Edits to a minibinder against a Pseudoalteromonas Mov34/MPN/PAD-1 family protein

The target is a Mov34/MPN/PAD-1 family protein from Pseudoalteromonas, or possibly one domain of it.

Target sequence: MMNNEEIVFRDKSGQLVVIEPIVVGKLLSYRQMNPLAAEAGGVLIGERRGGHIVICDISEPGPGDHQTRYCVNRKGPHHQQKVMTAFKSSNGHLQYIGEWHTHPEDIPSPSSIDVNSWRGSIHTPHSMVVMIIGRRNIWIGTIFRKVITVFKAIN

Starting binder sequence: MDIDELDEEESERLIDLSERITEILEKKGWKSGFADINGKYALLFYNEEKGLKKFEIRPEDSEEIIEKIKKE

Predicted structure:
């Protein structure tokens, strides 16, 4: 969308996750809008501000990744390289903040496979954003110590 | 060890150790972050004077690491 605006999500405790407009545009460009569209995914890069999270960039599918209609495996070195570069060039202000992937349905929700994958791979000392991009909607949660908290868009 | 193969106890130890390291270094003025390198968990730290440090940690790492970090 040429005039993307930020999207703001809020959980039951009042925590916000904000997606910056440039990131909204990137994420929407990966929507699975036709039967042959591959699932896309990557990591989220952002900052924590006063208990809230701002998503400032993403990594995207690239060399070393494996993509099908139904899955993306983020094995490529470019994901970690982007995280390291952002952390260093921002003097530590931008960091890995979570992960994203797409679903082919209009209004996404996590599958048991999504939940098990997050619980098995995210062992961070802070909550991390888990995001699913559907054709018409975005689902957001955070995960910490295997507990998932769901967010709702407020704008 | 591959972080995708951690059992629940190993996961809790990794998180607890990571929290403690992060708290100590942030109190000393370091910015903290994280990286997932081929299933290996790394803590990232940045200090304007000292630059970037990366610590690969595992759930079996000893509490002695904490005591060393406190002295830095």
């Amino acid at each position: 969308m040429m005039n993307n605006e930020e999207i703001v999500f809020r959980d039951k405790s009042g925590q916000l996750v904000v997606i910056e407009p440039i990131v909204v545009g990137k994420l929407l460009s990966y929507r699975q809008m036709n039967p042959l569209a591959a699932e896309a995914g990557g990591v989220l890069i952002g900052e924590r501000r006063g208990g809230h999270i701002v998503i400032c960039d993403i990594s995207e599918p690239g060399p070393g990744d494996h993509q099908t209609r139904y899955c993306v495996n983020r094995k490529g070195p470019h994901h970690q390289q982007k995280v390291m570069t952002a952390f260093k060039s921002s003097n530590g202000h931008l960091q890995y903040i979570g992960e994203w992937h797409t679903h082919p349905e209009d209004i996404p929700s996590p599958s048991s496979i999504d939940v098990n994958s997050w619980r098995g791979s995210i062992h961070t000392p802070h909550s991390m954003v888990v995001m699913i991009i559907g054709r018409r909607n975005i689902w957001i949660g955070t995960i910490f110590r295997k507990v998932i908290t769901v967010f709702k868009a407020i704008n | 060890m591959d972080i995708d193969e951690l059992d629940e106890e190993e996961s809790e130890r990794l998180i607890d150790l990571s929290e403690r390291i992060t708290e100590i270094l942030e109190k000393k003025g370091w910015k903290s972050g994280f990286a997932d390198i081929n299933g290996k968990y790394a803590l990232l730290f940045y200090n304007e004077e000292k630059g970037l440090k990366k610590f690969e940690i595992r759930p079996e790492d000893s509490e002695e690491i904490i005591e060393k970090i406190k002295k830095e």

All structures here are computed rather than measured, so read every effect on binding as a prediction.

The first variant carries D36N, in the binder's first strand, and is predicted to bind about as well as the starting design. Asp36 only grazes target Gln80, whereas the uncharged Asn36 rests against target Tyr96 and hydrogen bonds to the backbone of target Ser121. Among the shifts elsewhere, binder Ile15 reaches target Pro125 and binder Tyr41 leaves target His123. The new contacts bring no net benefit, and the starting design remains the parent sequence, on which the next edit is made.

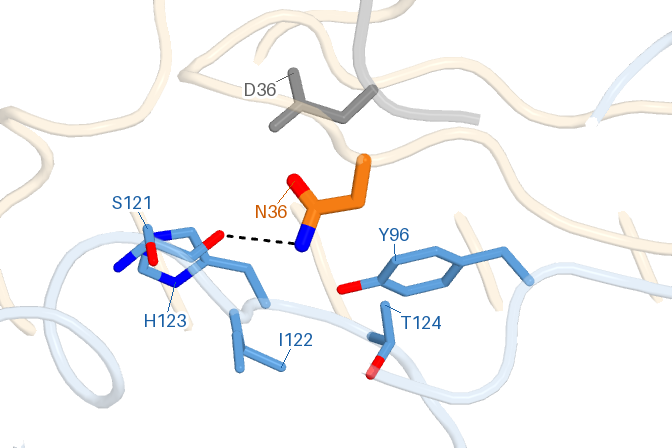
D36N is shown with the old side chain in gray, the new one in orange, and target Tyr96 and Ser121 through Thr124 in blue. Here and below, any dashes link polar atoms that lie close in one sampled model; some don't hold up in repeat predictions, and the text doesn't count them.

With K31E, also in the first strand, modeled binding to the target drops. Lys31 and Glu31 both lie against target Gly92, so the contacts do not explain the loss. The edit reverses a charge, and this part of the target may be less hospitable to a carboxylate than to an amine.

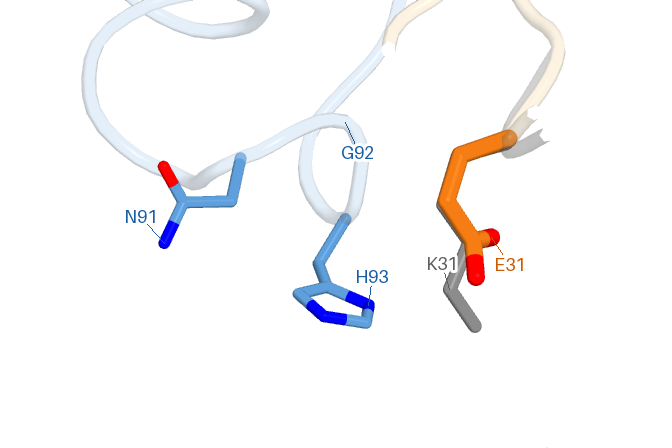
K31E is shown beside target Asn91, Gly92 and His93.

The predicted effect of Y41R, in the second strand, is negative. Tyr41 lays its ring against target His123 and Thr124. Arg41 keeps both contacts and adds hydrogen bonds to the target backbone at Ser121 and His123. Those bonds may not repay the cost of ordering a flexible, charged side chain and stripping water from it. Tyrosine stays.

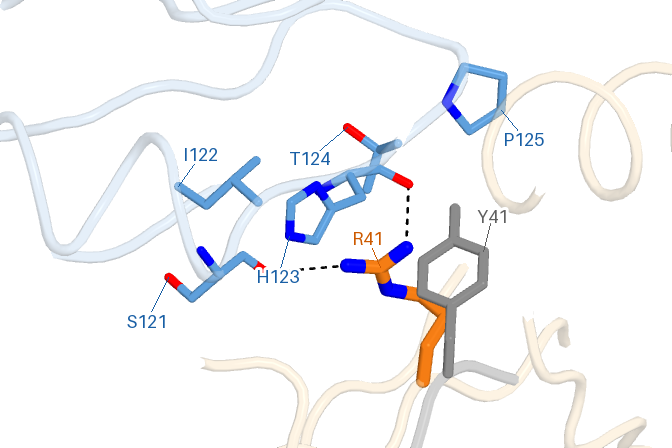
Y41R is shown with the target stretch from Ser121 to Pro125.

The I15R variant, altered in the first helix, is predicted to bind the target worse. Ile15 touches target His123 and Arg145, while Arg15 touches only Arg145, and the neighboring binder Asp16 loses its salt bridge to that residue. A likely reading is that a positive charge placed beside the target's arginine disturbs its pairing with the binder's acidic helix.

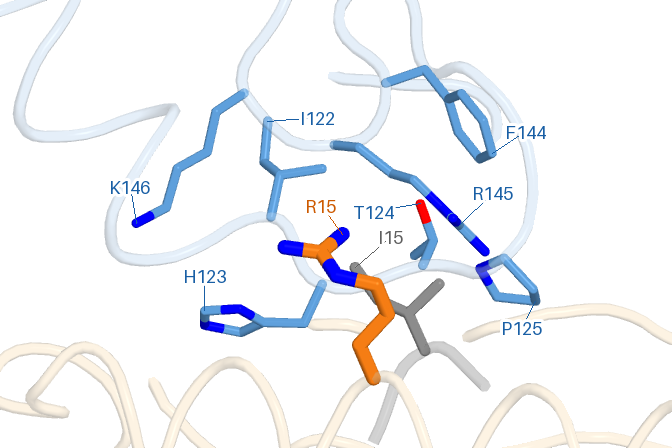
I15R is shown among target His123, Thr124, Pro125 and Arg145.

With G33D, in the first strand, binding falls in the model. Gly33 has only faint contact with target Phe87 and Gln95. Asp33 presses against both, reaches target Tyr96 and hydrogen bonds to its backbone. Binder Lys31 and Tyr46 also gain contacts, though binder Tyr41 loses target Thr124. Partly burying a charge beside aromatic rings plausibly costs more than the added contacts return.

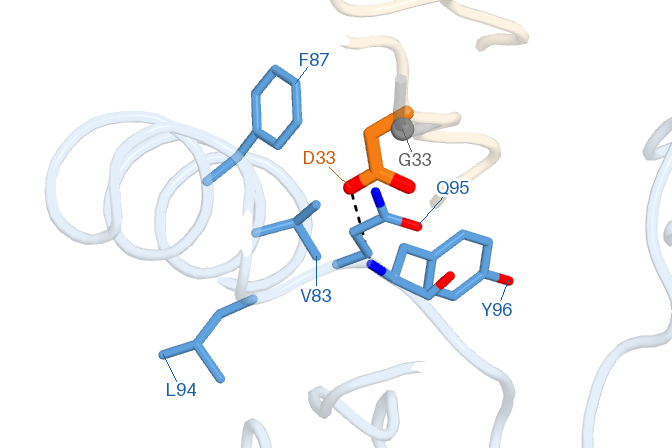
G33D is shown with target Val83, Phe87, Gln95 and Tyr96.

The computed effect of F34R, at the next position along the strand, is strongly negative. Phe34 sits against target Tyr96 and Met128, a largely nonpolar surface suited to an aromatic ring. With arginine, the binder cannot be placed reliably on the target, so there are no new contacts to read. The ring probably serves as an anchor that a charged chain cannot replace.

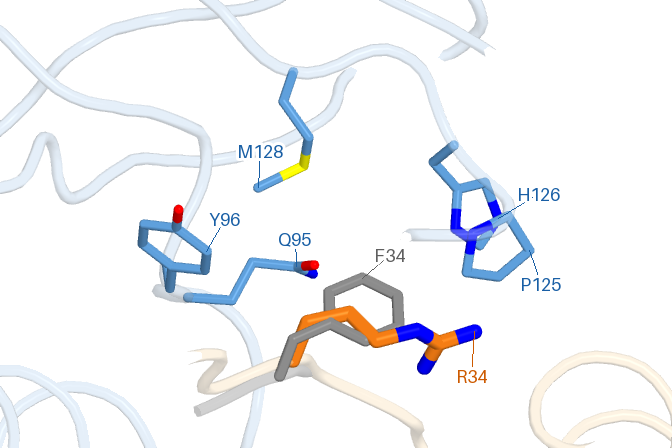
F34R is shown near target Tyr96, Pro125 and Met128.

The G33I variant is predicted to bind the target far worse. Where glycine just skims target Phe87 and Gln95, isoleucine leaves the model without a dependable arrangement of the complex. The inference is steric: the first strand seems to pass too close to the target here to accommodate a bulky, branched side chain.

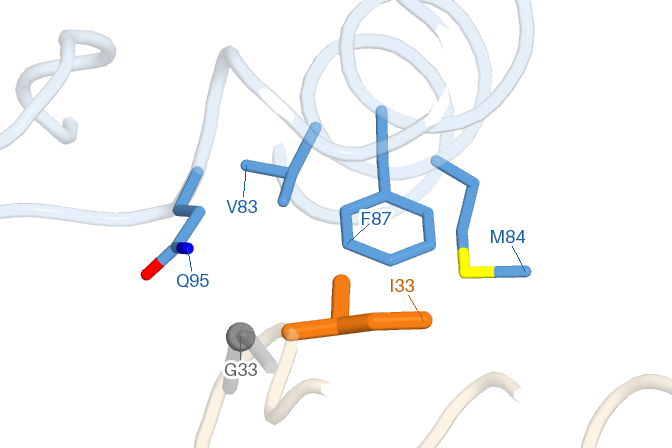
G33I is shown with target Val83, Met84, Phe87 and Gln95.

With L14Y, in the first helix, predicted binding declines. Leu14 leans on target His123, but Tyr14 finds no consistent partner on the target, and binder Tyr41 loses its contact with target Thr124. The larger, more rigid side chain probably fits poorly in the space that leucine fills.

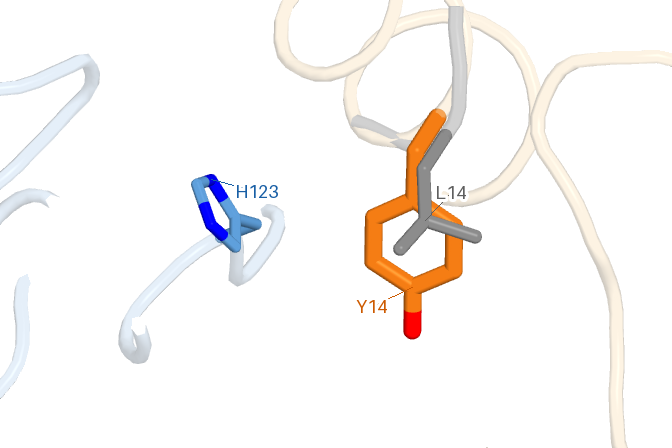
L14Y is shown next to target His123.

The effect of G33A on modeled binding is negative. The added methyl group makes firmer contact than glycine with target Phe87 and Gln95, and binder Ile37 reaches target Val83, but binder Ser32 loses its main-chain hydrogen bond to target Gln95. Even a methyl may push the strand out of position. Alanine, aspartate and isoleucine all trail glycine, which suggests that the site does best without a side chain. The parent sequence is still the starting design.

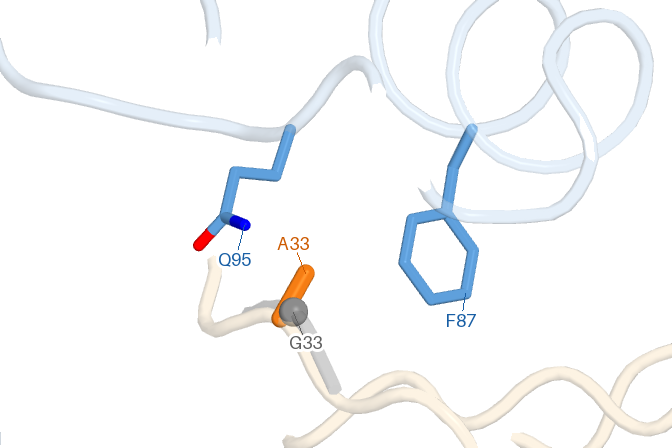
G33A is shown with target Phe87 and Gln95.

The I15Q variant is predicted to bind the target better. Gln15 keeps isoleucine's contacts with target His123 and Arg145 and adds a hydrogen bond to the backbone of target Thr124. Further along the binder helix, Ser18 bonds to the backbone of target His123, Glu19 meets target Phe144 and Thr22 meets target Pro125. In exchange, target His123 loses its contact with binder Leu6 and its hydrogen bond with binder Ser11, and binder Tyr41 leaves target Thr124. The neutral amide seems to secure the target loop without bringing a like charge next to target Arg145. This variant becomes the parent sequence.

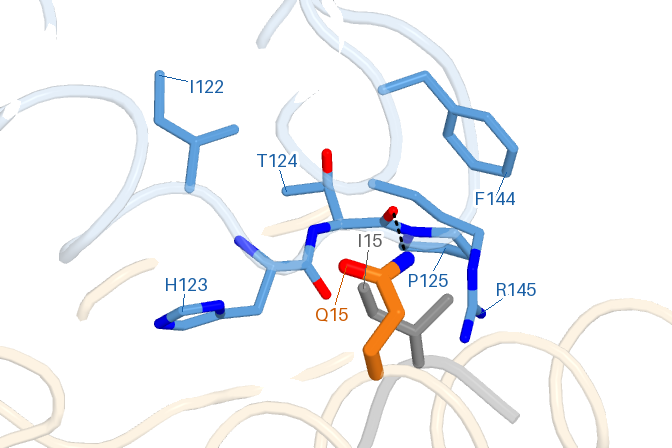
I15Q is shown with target His123, Thr124, Pro125, Phe144 and Arg145.

With D36L, in the first strand, binding holds steady in the model. In the current parent sequence, Asp36 touches target Gln80 and hydrogen bonds to it through its own main chain, and Leu36 does the same. A bond made by the main chain can survive a change of side chain, which may be why an acid and a hydrocarbon serve equally. The edit is not carried forward.

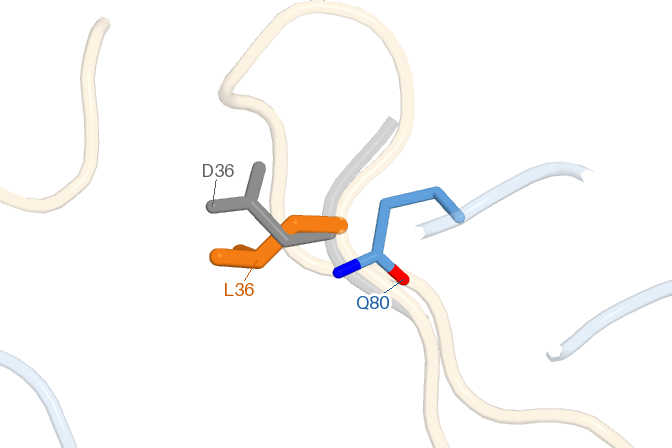
D36L is shown beside target Gln80.

The predicted effect of I3T, in the binder's N-terminal loop, is neutral. Ile3 touches target His123, while the smaller, polar Thr3 makes no lasting target contact, and binder Ser11 regains its hydrogen bond to that histidine. Either the loop contact is worth little or the recovered bond offsets its loss. The parent sequence keeps Ile3.

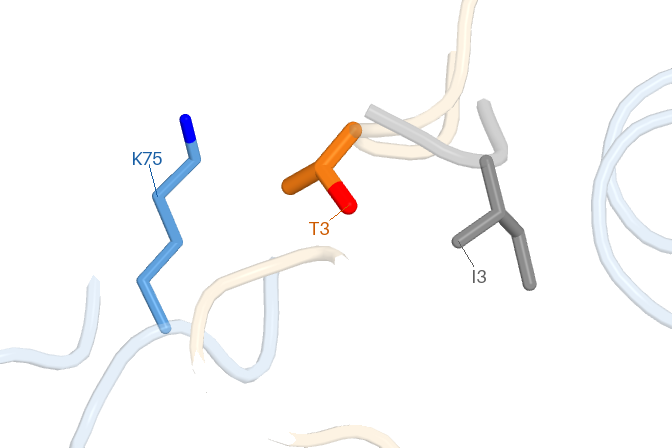
I3T is shown near target Lys75, with the old binder superimposed on the new pose.

The Q15A variant is predicted to bind the target far worse. Ala15 still touches target Arg145 but gives up glutamine's contact with target His123 and its bond to the Thr124 backbone. Along the same helix, binder Ser18 and Glu26 lose hydrogen bonds to target His123 and His126, respectively, and binder Glu19 leaves target Phe144. New contacts from binder Ser11, Phe34 and Ile37 do not compensate. Gln15, which is retained, appears to help position the whole helix.

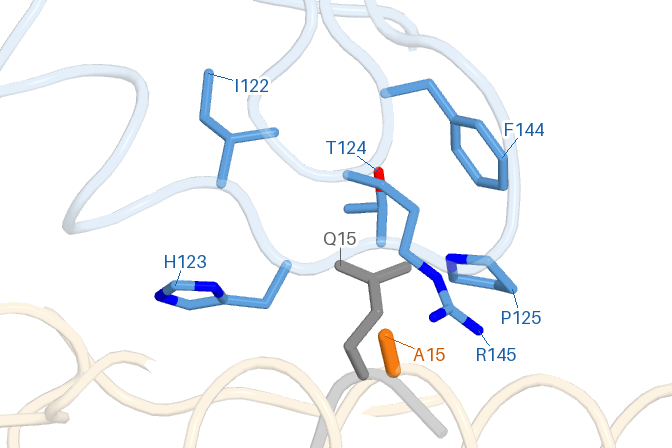
Q15A is shown among target His123, Thr124, Phe144 and Arg145.

With F34Y, in the first strand, modeled binding rises. Phe34 lies against target Tyr96 and Thr124 in the parent sequence, and Tyr34 has the same partners, so the contacts leave the gain unexplained. Tyrosine preserves the aromatic ring that arginine lacks, and its hydroxyl may suit a partly polar edge of the site, although no new hydrogen bond appears. F34Y joins I15Q in the parent sequence.

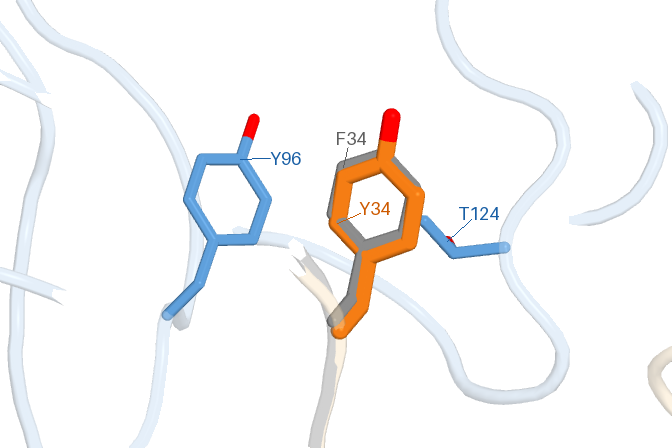
F34Y is shown with target Tyr96 and Thr124.

The computed effect of Q15I, which restores the original helix residue with Tyr34 in place, is strongly negative. Ile15 touches target His123, Pro125 and Arg145, but its side chain cannot hydrogen bond to the backbone of target Thr124. Binder Leu6 and Ser11 return to target His123, while binder Glu19 loses target Phe144 and binder Thr22 loses target Pro125 and His126. This largely reverses the shift seen with I15Q and suggests that nonpolar contact cannot substitute for glutamine's bond.

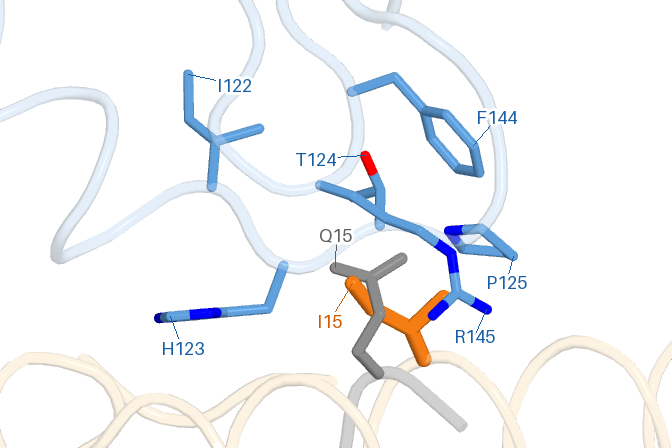
Q15I is shown beside target His123, Thr124, Pro125 and Arg145.

The D36P variant is predicted to bind the target worse. Pro36 keeps aspartate's contact and main-chain hydrogen bond with target Gln80 and also reaches target Val83 and Tyr96. Elsewhere, binder Ser11 and Tyr41 gain contacts, but binder Thr22 leaves target His126 and binder Leu43 leaves target Pro125. Since asparagine and leucine are tolerated here, the likelier problem is proline's constrained backbone, which may alter how the strands sit. Asp36 stays.

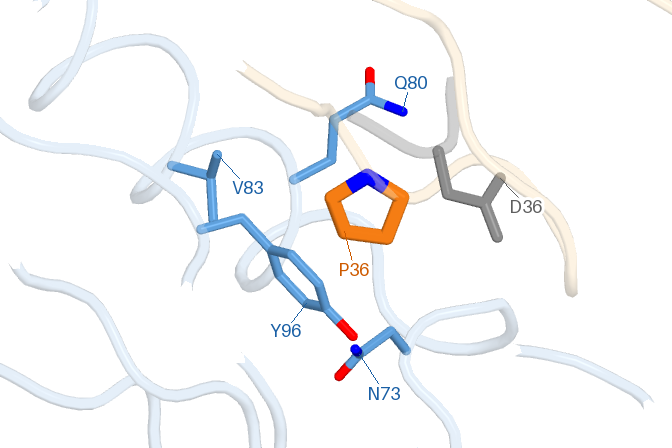
D36P is shown with target Asn73, Gln80, Val83 and Tyr96.

With K31E, now made alongside Gln15 and Tyr34, predicted binding drops. Lys31 spans target Gly92 and His93, whereas Glu31 touches only Gly92. A new salt bridge from binder Glu8 to target Lys146 and a hydrogen bond from binder Ser11 to target His123 do not make up the difference. A loss in both backgrounds suggests that lysine's charge or reach suits this target loop.

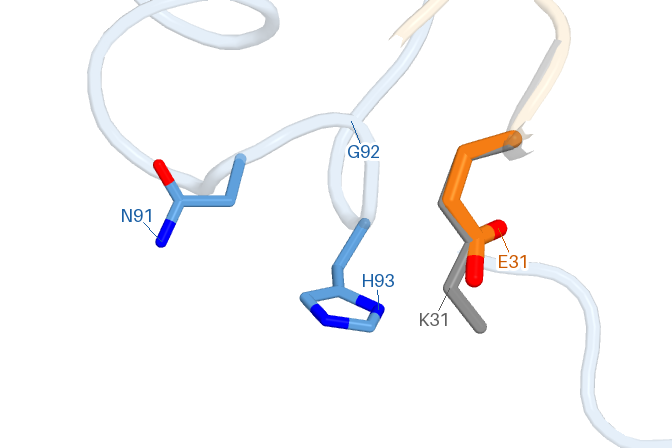
K31E is shown with target Asn91 through His93.

The effect of E19K, in the first helix, is predicted to be strongly negative. Glu19 lies against target Pro125 and Phe144 and forms a salt bridge with target Arg145, while Lys19 merely brushes Pro125. Binder Gln15 also loses its bond to target Thr124, and binder Thr22 parts from target Pro125 and His126, despite gains at binder Leu6, Ser11 and Tyr34. Replacing attraction with repulsion probably unseats this stretch of the helix. The edit is discarded.

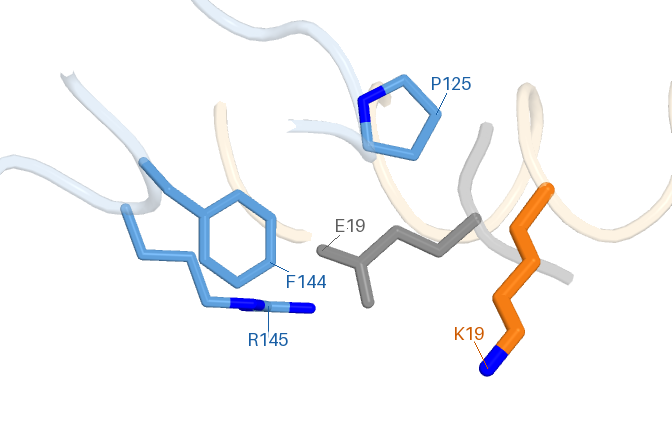
E19K is shown with target Pro125, Phe144 and Arg145.

The best design overall is I15Q+F34Y. It is predicted to bind far better than the starting design, and its interface is modeled with confidence.

Final binder sequence: MDIDELDEEESERLQDLSERITEILEKKGWKSGYADINGKYALLFYNEEKGLKKFEIRPEDSEEIIEKIKKE

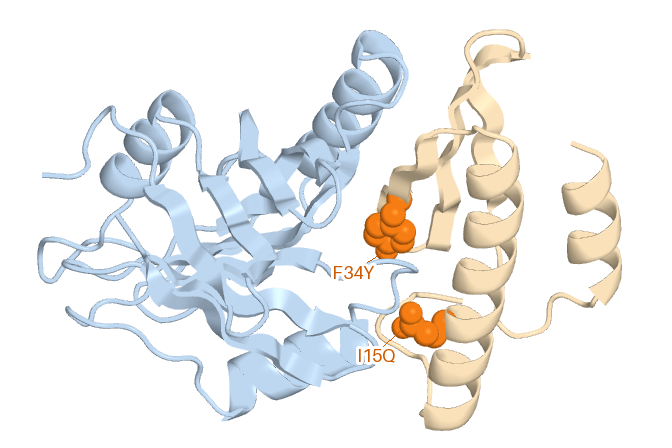
The whole final complex is shown with the target in pale blue, the binder in pale orange and the side chains changed by I15Q+F34Y as orange spheres.

The predictions favor a binder whose first helix engages both the target loop from His123 to His126 and target Phe144 and Arg145. Binder position 15 does best with glutamine, a neutral side chain long enough to hydrogen bond to the backbone of target Thr124; isoleucine, alanine and arginine all fall short. Position 19 favors an acid facing target Arg145, and positive charge is best avoided at both 15 and 19. Binder Asp16, Thr22 and Glu26 add contacts along this helix, though no edit tests them. Leucine is preferred to tyrosine at position 14.

On the binder's strands, the predictions favor lysine over glutamate at 31, glycine at 33, an aromatic ring at 34, preferably tyrosine, and tyrosine over arginine at 41. Binder Ser32 bonds through its main chain to target Gln95, and binder Leu44, Tyr46 and Leu52 gather around target Phe87, but these positions are also untested. Positions 3 and 36 tolerate some change without predicted gain. The changes to avoid on the strands are a side chain at 33, arginine in place of either ring, an acid at 31 and proline at 36, even where they add contacts in the model.